Biochemist: A lysine stands out on one of the target's helices, a charged residue with a phenylalanine and an isoleucine for neighbours. The target is an antibiotic biosynthesis monooxygenase from Acidithiobacillus, or possibly one domain of it, and its partner is a 70-residue minibinder.

The target sequence: MHARGEVTPRVGSNDFYLITTCKITEHDAPNFLTQFVTAREYIRHQPGFIRHHLFENHHPDAAFRFINVAAWQSMKDFVTAFSSPEFKKLIKGGFDYSSQIIVARRATALGSIF

The starting binder: MKREFRVQSEDGKEYAAVRGYKDGDKYIVELEEIDPDGNYSYDRYEVDNEDDAWDKVVELRKSLADKFES

In silico complex, binder last:
């Protein structure tokens, strides 16, 4: 019998992934990274934040120079953090971005492949 | 400046997007949705300043979080 209680504190079946793509020029990349680090310091301490990875594509023809993949415990936790007055101030005058929420799990059958 | 938030259900049948951007002297907020039956809807809000646009975007994102998380 499976006991009713808290799930494990790490990634579970209901984890949400936020994929954010950013079209940033090479010229703007240092300023983008400075703003990202500042915003990340706030976000990483918010309830429900699990982890993130920021990827930079250095190819000059890249459609998106930066892609961030973040894991959150719930969509509500992410929305709360990204709707806060503190976050508003951190991204004021910042860069364009497109974020997509995915309710997803790591591909378990392919966890050992490449 | 343009910023977008998109969400899709696990089965791919429901979709929503909230977009905020400046268009000349106006700030535009858009809400786009596809419900489980495939019906499309689109709402457009024009506001006078960035703070009002932020407030509308926040309102819509919170509503979507409630809808998509049950």
């Amino acid at each position: 019998m499976h006991a009713r209680g808290e799930v494990t504190p790490r990634v579970g079946s209901n984890d949400f992934y936020l994929i954010t793509t950013c079209k940033i020029t090479e010229h703007d990349a240092p300023n983008f990274l400075t703003q990202f680090v500042t915003a990340r310091e706030y976000i990483r301490h918010q309830p429900g934040f699990i982890r993130h990875h920021l990827f930079e594509n250095h190819h000059p023809d890249a459609a998106f120079r930066f892609i961030n993949v973040a894991a959150w415990q719930s969509m509500k936790d992410f929305v709360t953090a990204f709707s806060s007055p503190e976050f508003k101030k951190l991204i004021k005058g910042g860069f364009d971005y497109s974020s997509q929420i995915i309710v997803a799990r790591r591909a378990t059958a392919l966890g050992s492949i490449f | 400046m343009k910023r977008e938030f998109r969400v899709q259900s696990e089965d791919g049948k429901e979709y929503a997007a909230v977009r905020g951007y400046k268009d000349g002297d106006k700030y535009i907020v858009e809400l786009e949705e596809i419900d489980p039956d495939g019906n499309y809807s689109y709402d457009r809000y024009e506001v006078d300043n960035e703070d009002d646009a932020w407030d509308k975007v926040v309102e819509l994102r919170k509503s979507l979080a409630d809808k998509f998380e049950s």

Structural biologist: All the structures and effects here are computed, with each predicted complex judged at its interface, and none is measured. The binder's first strand pairs with the target strand around Ser99 and Ile101, while its helix lies against the target helices spanning Met75 to Ile91, home to that lysine, Lys88. Each round mutates the best binder so far, the parent sequence.

Biochemist: What do Phe5Leu and Val58His do?

Structural biologist: Phe5, on the first strand, rests against target Met75, Phe78 and Ile101, and Val58, on the helix, meets target Ser83. The pair is predicted to weaken binding. The binder shifts, bringing Leu5 to target Ile19 and His58 to target Lys88, and a backbone hydrogen bond between the strands disappears. Poorer pairing may be the cost.

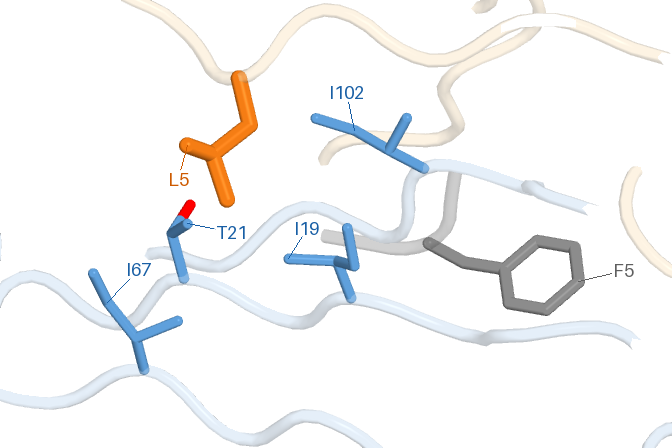
Phe5Leu, with the old binder laid onto the new pose, shows the old side chain in gray, the new in orange, and target Ile19 and Ile102 in blue. Each close-up shows one of several predicted models, with close polar atoms joined by dashes; the description keeps to bonds found in a majority of the models.

Biochemist: And Arg6Ala with Glu69Leu?

Structural biologist: Arg6 lies against target Gln100 and pairs its backbone with Ile101. Glu69, at the helix's end, hydrogen-bonds to the backbone of target Met75 and Lys76. Binding is predicted to weaken greatly. No reliable arrangement emerges, though leucine's inability to form side-chain hydrogen bonds may contribute.

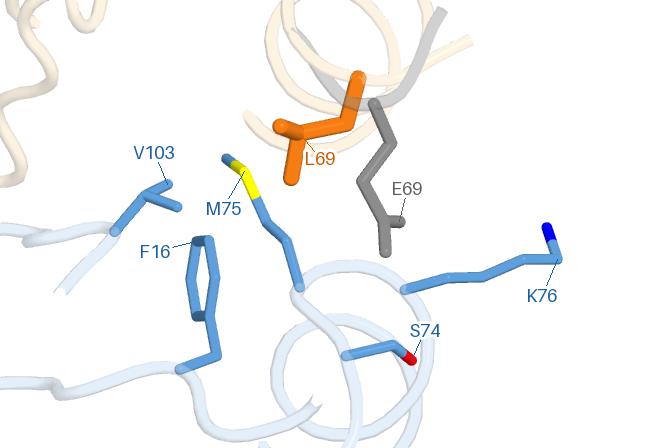
Glu69Leu is shown with target Ser74, Met75 and Lys76.

Biochemist: What about Val7Gly and Asp51Val?

Structural biologist: Val7 touches target Met75, and Asp51, on the helix, forms a salt bridge with target Lys88. These mutations are predicted to weaken binding sharply. The binder's placement becomes uncertain; plausibly glycine loosens the strand while valine removes a useful charge.

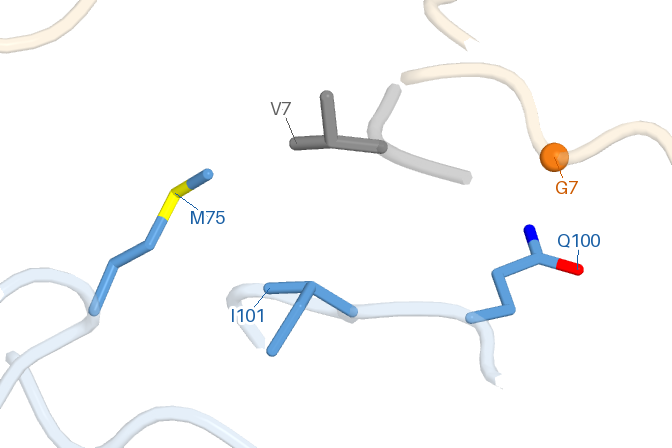
Val7Gly, laid onto the earlier pose, appears with target Met75 and Ile101.

Biochemist: How do Arg6Gln and Ala65Met fare?

Structural biologist: Arg6 sits by target Gln100, and the helix's Ala65 nestles among target Met75, Lys76 and Val79. The round is predicted to weaken binding. Methionine may crowd that spot, but there is no dependable structure to confirm it.

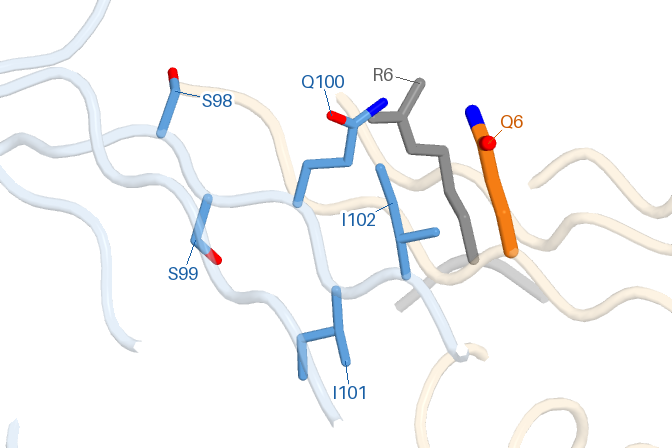
Arg6Gln is shown with target Gln100, Ile101 and Ile102.

Biochemist: And Lys2Tyr with Trp54Phe?

Structural biologist: Lys2 grazes target Tyr97, while Trp54 reaches from the helix to target Ser83, Lys88 and Ile91. Predicted binding is essentially unchanged, so the starting design remains the parent sequence. Tyr2 pairs its backbone with target Ser99, and Phe54 keeps tryptophan's partners and adds target Phe87. A smaller aromatic ring seems sufficient.

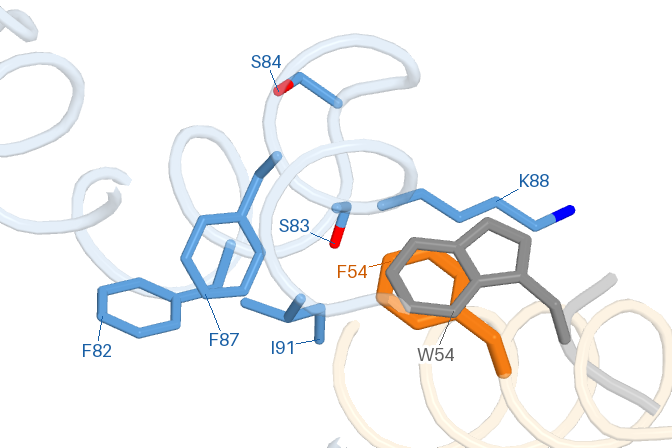
Trp54Phe is shown with target Ser83, Phe87, Lys88 and Ile91.

Biochemist: What happens with Arg6Pro and Phe68Val?

Structural biologist: Arg6 shares backbone hydrogen bonding with target Ile101, and Phe68, late in the helix, only brushes target Met75. Together the mutations are predicted to weaken binding. The complex cannot be modelled with confidence, but proline lacks a backbone amide hydrogen and probably disturbs the strand pairing.

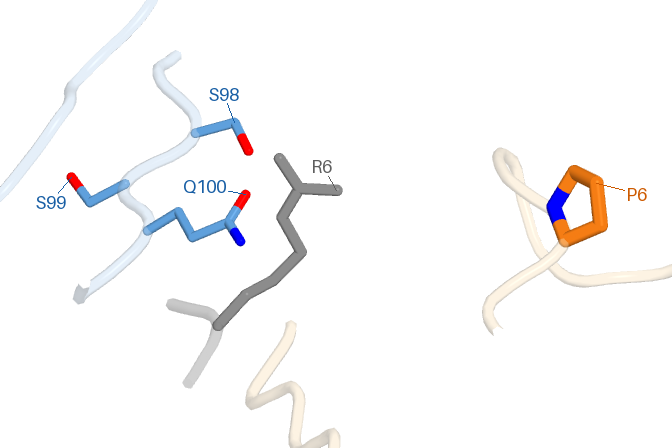
Arg6Pro, laid onto the earlier pose, appears with target Ser98, Ser99 and Gln100.

Biochemist: And Arg3Asn with Glu50Phe?

Structural biologist: Arg3 leans on target Tyr97, while Glu50, early in the helix, has no lasting partner. This pair is predicted to strengthen binding, and both enter the parent sequence. Asn3 touches target Phe95 and hydrogen-bonds to Ser99, and Phe50 settles against target Lys88 and Phe95. The hydrogen bond, the added nonpolar contact or both could be responsible.

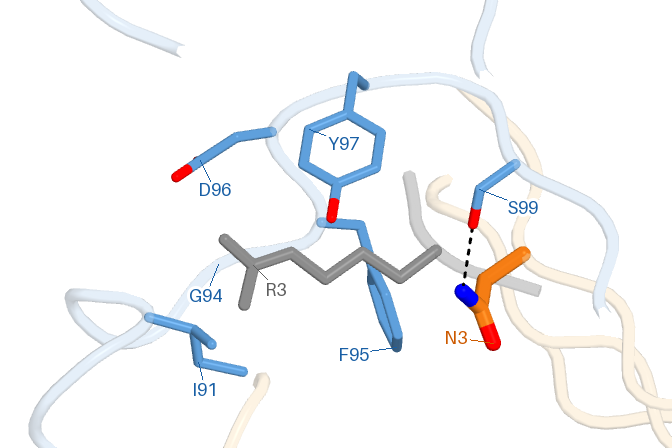
Arg3Asn is shown with target Phe95, Tyr97 and Ser99.

Biochemist: What about Tyr21Arg and Arg61Val?

Structural biologist: Tyr21, on the second strand, skims target Phe95, and the helix's Arg61 rests on target Val79. Binding is predicted to weaken. Arg21 stays peripheral, Val61 hardly reaches Val79, and binder Asp51 loses its bridge to target Lys88. Valine may be too short here.

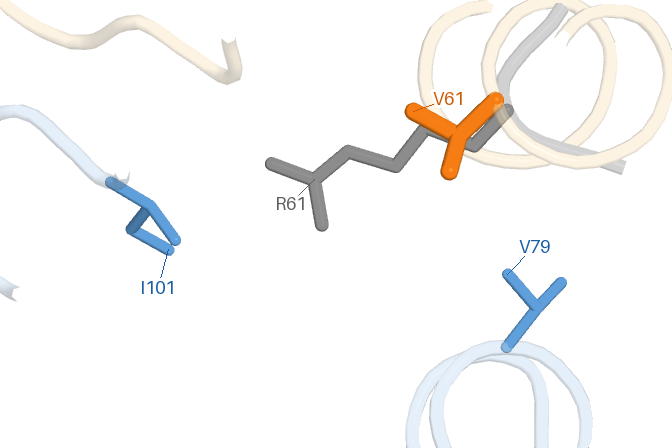
Arg61Val is shown with target Val79 and Ile101.

Biochemist: How about Lys2Ala and Trp54Thr?

Structural biologist: Lys2 now hydrogen-bonds through its backbone to target Ser98 and Ser99, and Trp54 contacts target Phe87, Lys88 and Ile91. The change is predicted to weaken binding severely. No convincing placement remains, perhaps because threonine is too small to cover that largely nonpolar patch.

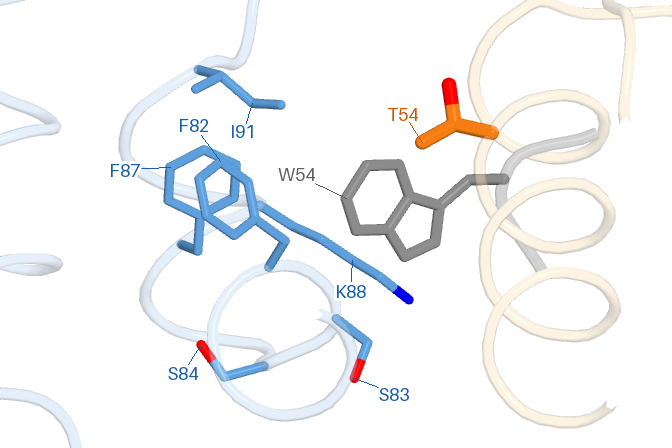
Trp54Thr is shown with target Phe87, Lys88 and Ile91.

Biochemist: And Asn3Thr with Trp54Asp?

Structural biologist: Asn3 engages target Phe95 and Ser99, and Trp54 covers that same patch. These too are predicted to weaken binding greatly. Thr3 scarcely meets Ser99, and Asp54 forms a salt bridge with target Lys88 as binder Asp51 loses its own. A relocated charge pair apparently cannot replace the lost contacts.

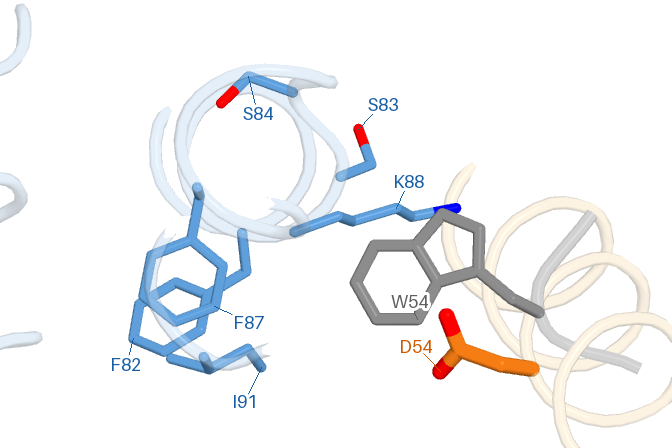
Trp54Asp is shown with target Phe87, Lys88 and Ile91.

Biochemist: What if Lys2Tyr and Phe5Leu come together?

Structural biologist: Lys2 runs along target Ser98 and Ser99, and Phe5 touches target Met75, Phe78, Ile101 and Val103. The combination is predicted to strengthen binding and is carried forward. Tyr2 lies against Ser98 and keeps the Ser99 pairing, Leu5 retains Phe78 and Ile101, and binder Met1 gains a backbone hydrogen bond to target Asp96. Both mutations appear in earlier rounds that bring no gain, so their value likely depends on the surrounding sequence.

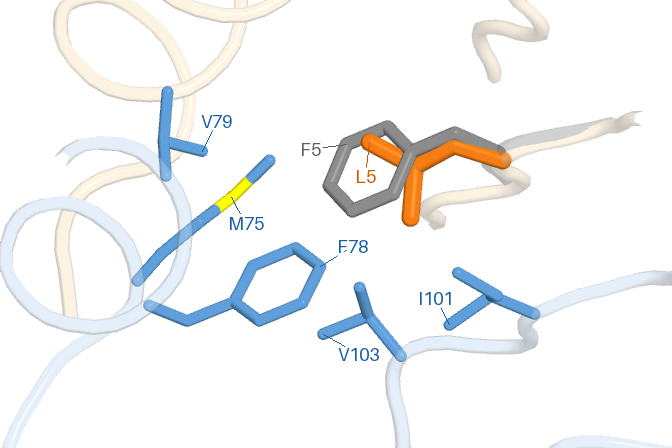
Phe5Leu is shown with target Met75, Phe78 and Ile101.

Biochemist: What do Met1Phe and Ala65Tyr do?

Structural biologist: Met1 touches target Asp96, and Ala65 fits against target Met75, Lys76 and Val79. Binding is predicted to weaken substantially. Phe1 reaches target Phe95, but Tyr65 lacks the Met75 contact, and binder Asp66 loses its salt bridge to Lys76. As with methionine, bulk at position 65 may be the trouble.

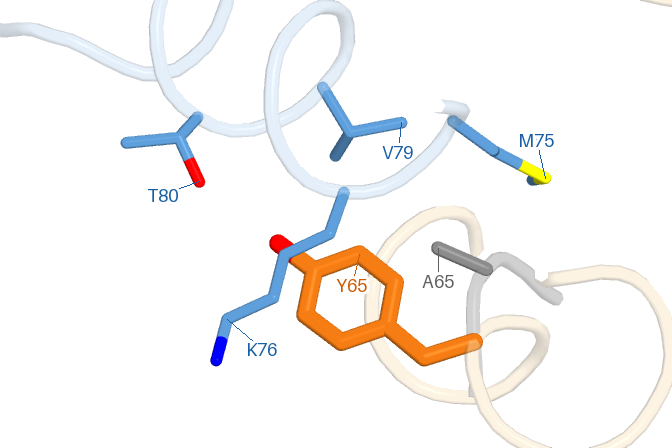
Ala65Tyr is shown with target Met75, Lys76 and Val79.

Biochemist: And Asp51Glu with Asp66Gln?

Structural biologist: Both aspartates form salt bridges, Asp51 with target Lys88 and Lys92, and Asp66 with target Lys76. Replacing them is predicted to weaken binding. Glu51 merely touches Lys88, and Gln66 has no consistent partner. A new bridge from binder Asp55 to Lys88 seems insufficient compensation.

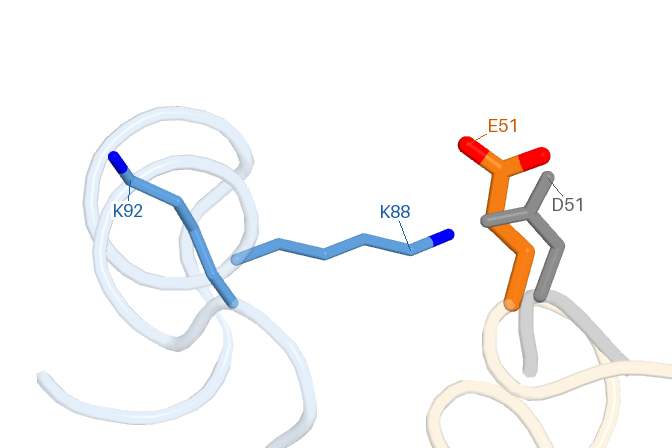
Asp51Glu is shown with target Lys88 and Lys92.

Biochemist: What about Arg6Ile and Val58Leu?

Structural biologist: Arg6 contacts target Gln100 and pairs with Ile101 and Val103, while Val58 meets target Ser83. The round is predicted to weaken binding markedly. Both replacements keep those contacts, so nothing local explains it. Elsewhere, binder Phe50 leaves target Lys88 and Lys92, and binder Asp51 loses its Lys88 bridge, suggesting a less well seated helix.

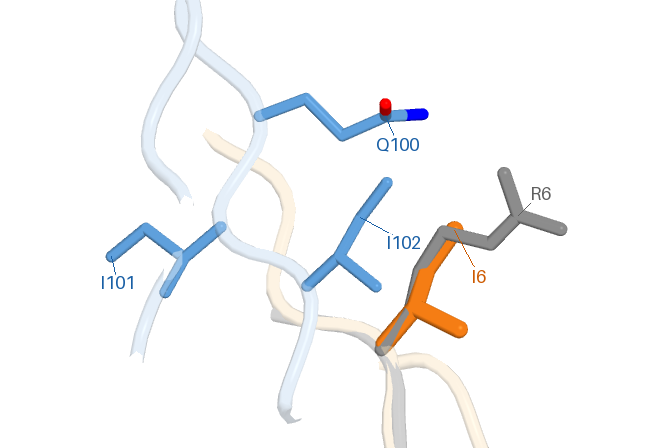
Arg6Ile is shown with target Gln100, Ile101 and Ile102.

Biochemist: How do Val7Met and Arg61Tyr fare?

Structural biologist: Val7 touches target Met75 and Val103, and Arg61 touches target Val79. The mutations are predicted to weaken binding. Both new residues keep the same partners, and contacts elsewhere show gains as well as losses, leaving the cause unclear.

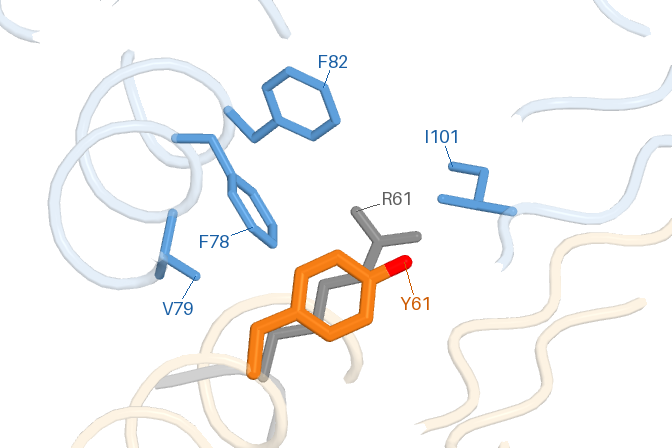
Arg61Tyr is shown with target Phe78, Val79 and Phe82.

Biochemist: And Trp54Phe with Val58Ser?

Structural biologist: Trp54 spans target Phe82, Ser83, Phe87, Lys88 and Ile91, with Val58 a helical turn away, also on Ser83. Binding is predicted to strengthen, and the parent sequence takes both. Phe54 keeps all those partners but Phe82, Ser58 hydrogen-bonds to Ser83, and binder Asp55 bridges to Lys88. The serine pairing is a plausible benefit, though neither mutation is tested alone.

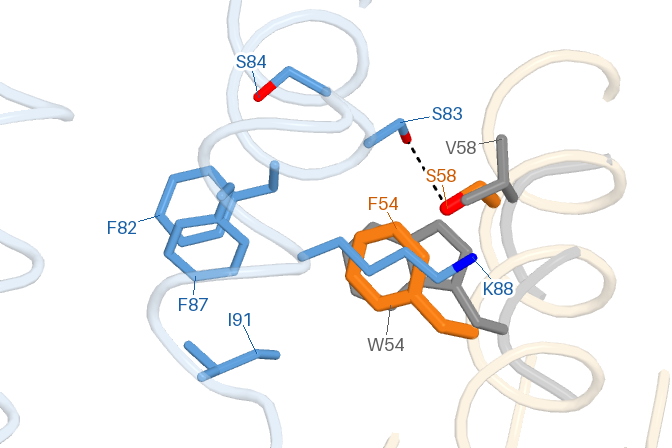
Trp54Phe and Val58Ser are shown with target Ser83, Phe87, Lys88 and Ile91.

Biochemist: What happens with Val7Glu and Phe54Tyr?

Structural biologist: Val7 rests on target Met75 and Val103, and Phe54 on the patch around target Phe87. This pair is predicted to weaken binding greatly. The binder moves, Glu7 finds no stable partner, Tyr54 hydrogen-bonds to the backbone of target Phe82, and pairing with target Ser99 is lost. A charge facing nonpolar residues, or the added hydroxyl, may displace the binder.

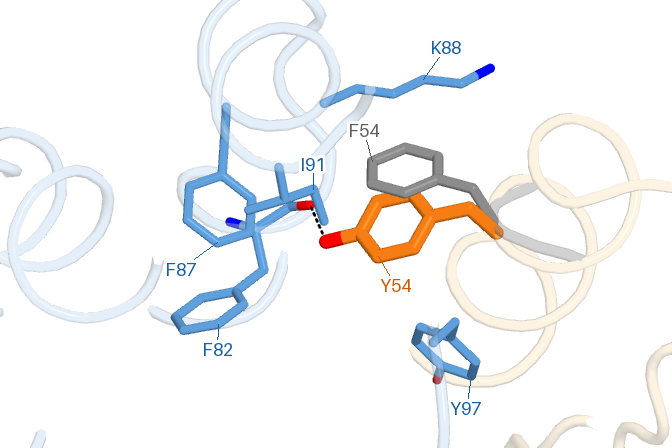
Phe54Tyr, with the old binder laid onto the new pose, appears with target Phe82, Phe87 and Ile91.

Biochemist: Which design comes out best?

Structural biologist: The one carrying Lys2Tyr, Arg3Asn, Phe5Leu, Glu50Phe, Trp54Phe and Val58Ser. Its interface is confidently modelled, and together these mutations are predicted to strengthen binding greatly over the start.

Its sequence: MYNELRVQSEDGKEYAAVRGYKDGDKYIVELEEIDPDGNYSYDRYEVDNFDDAFDKVSELRKSLADKFES

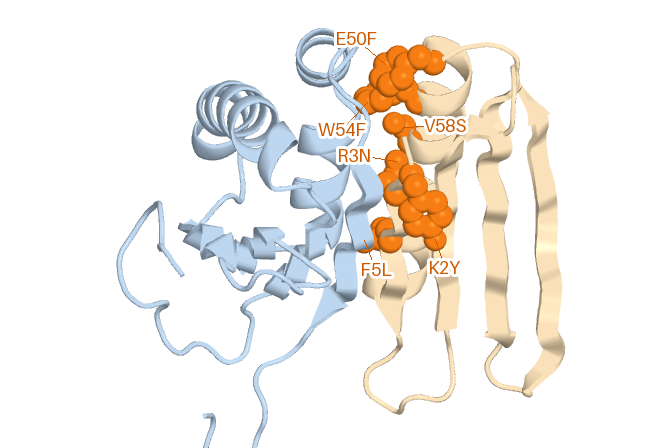
The final complex shows the target in pale blue and the binder in pale orange, with changed side chains as orange spheres.

Biochemist: So what does this target want from a binder?

Structural biologist: The predictions favor a strand whose backbone at positions 2, 4 and 6 pairs with target Tyr97 through Val103, with leucine at 5 and valine at 7 covering nearby nonpolar residues. They favor keeping arginine at 6, since every variant replacing it fares worse.

On the helix, they favor phenylalanines at 50 and 54 against target Ile91 and its neighbours, serine at 58 opposite target Ser83, arginine at 61 on target Val79, and a small alanine at 65. Aspartates at 51, 55 and 66 answer the target's lysines, and glutamate at 69 holds the backbone of target Met75 and Lys76.

They disfavor proline in the pairing strand, glycine or an acid at 7, small polar residues at 54, and bulk at 58 or 65. Because the mutations come in pairs, each preference for a single position remains an inference.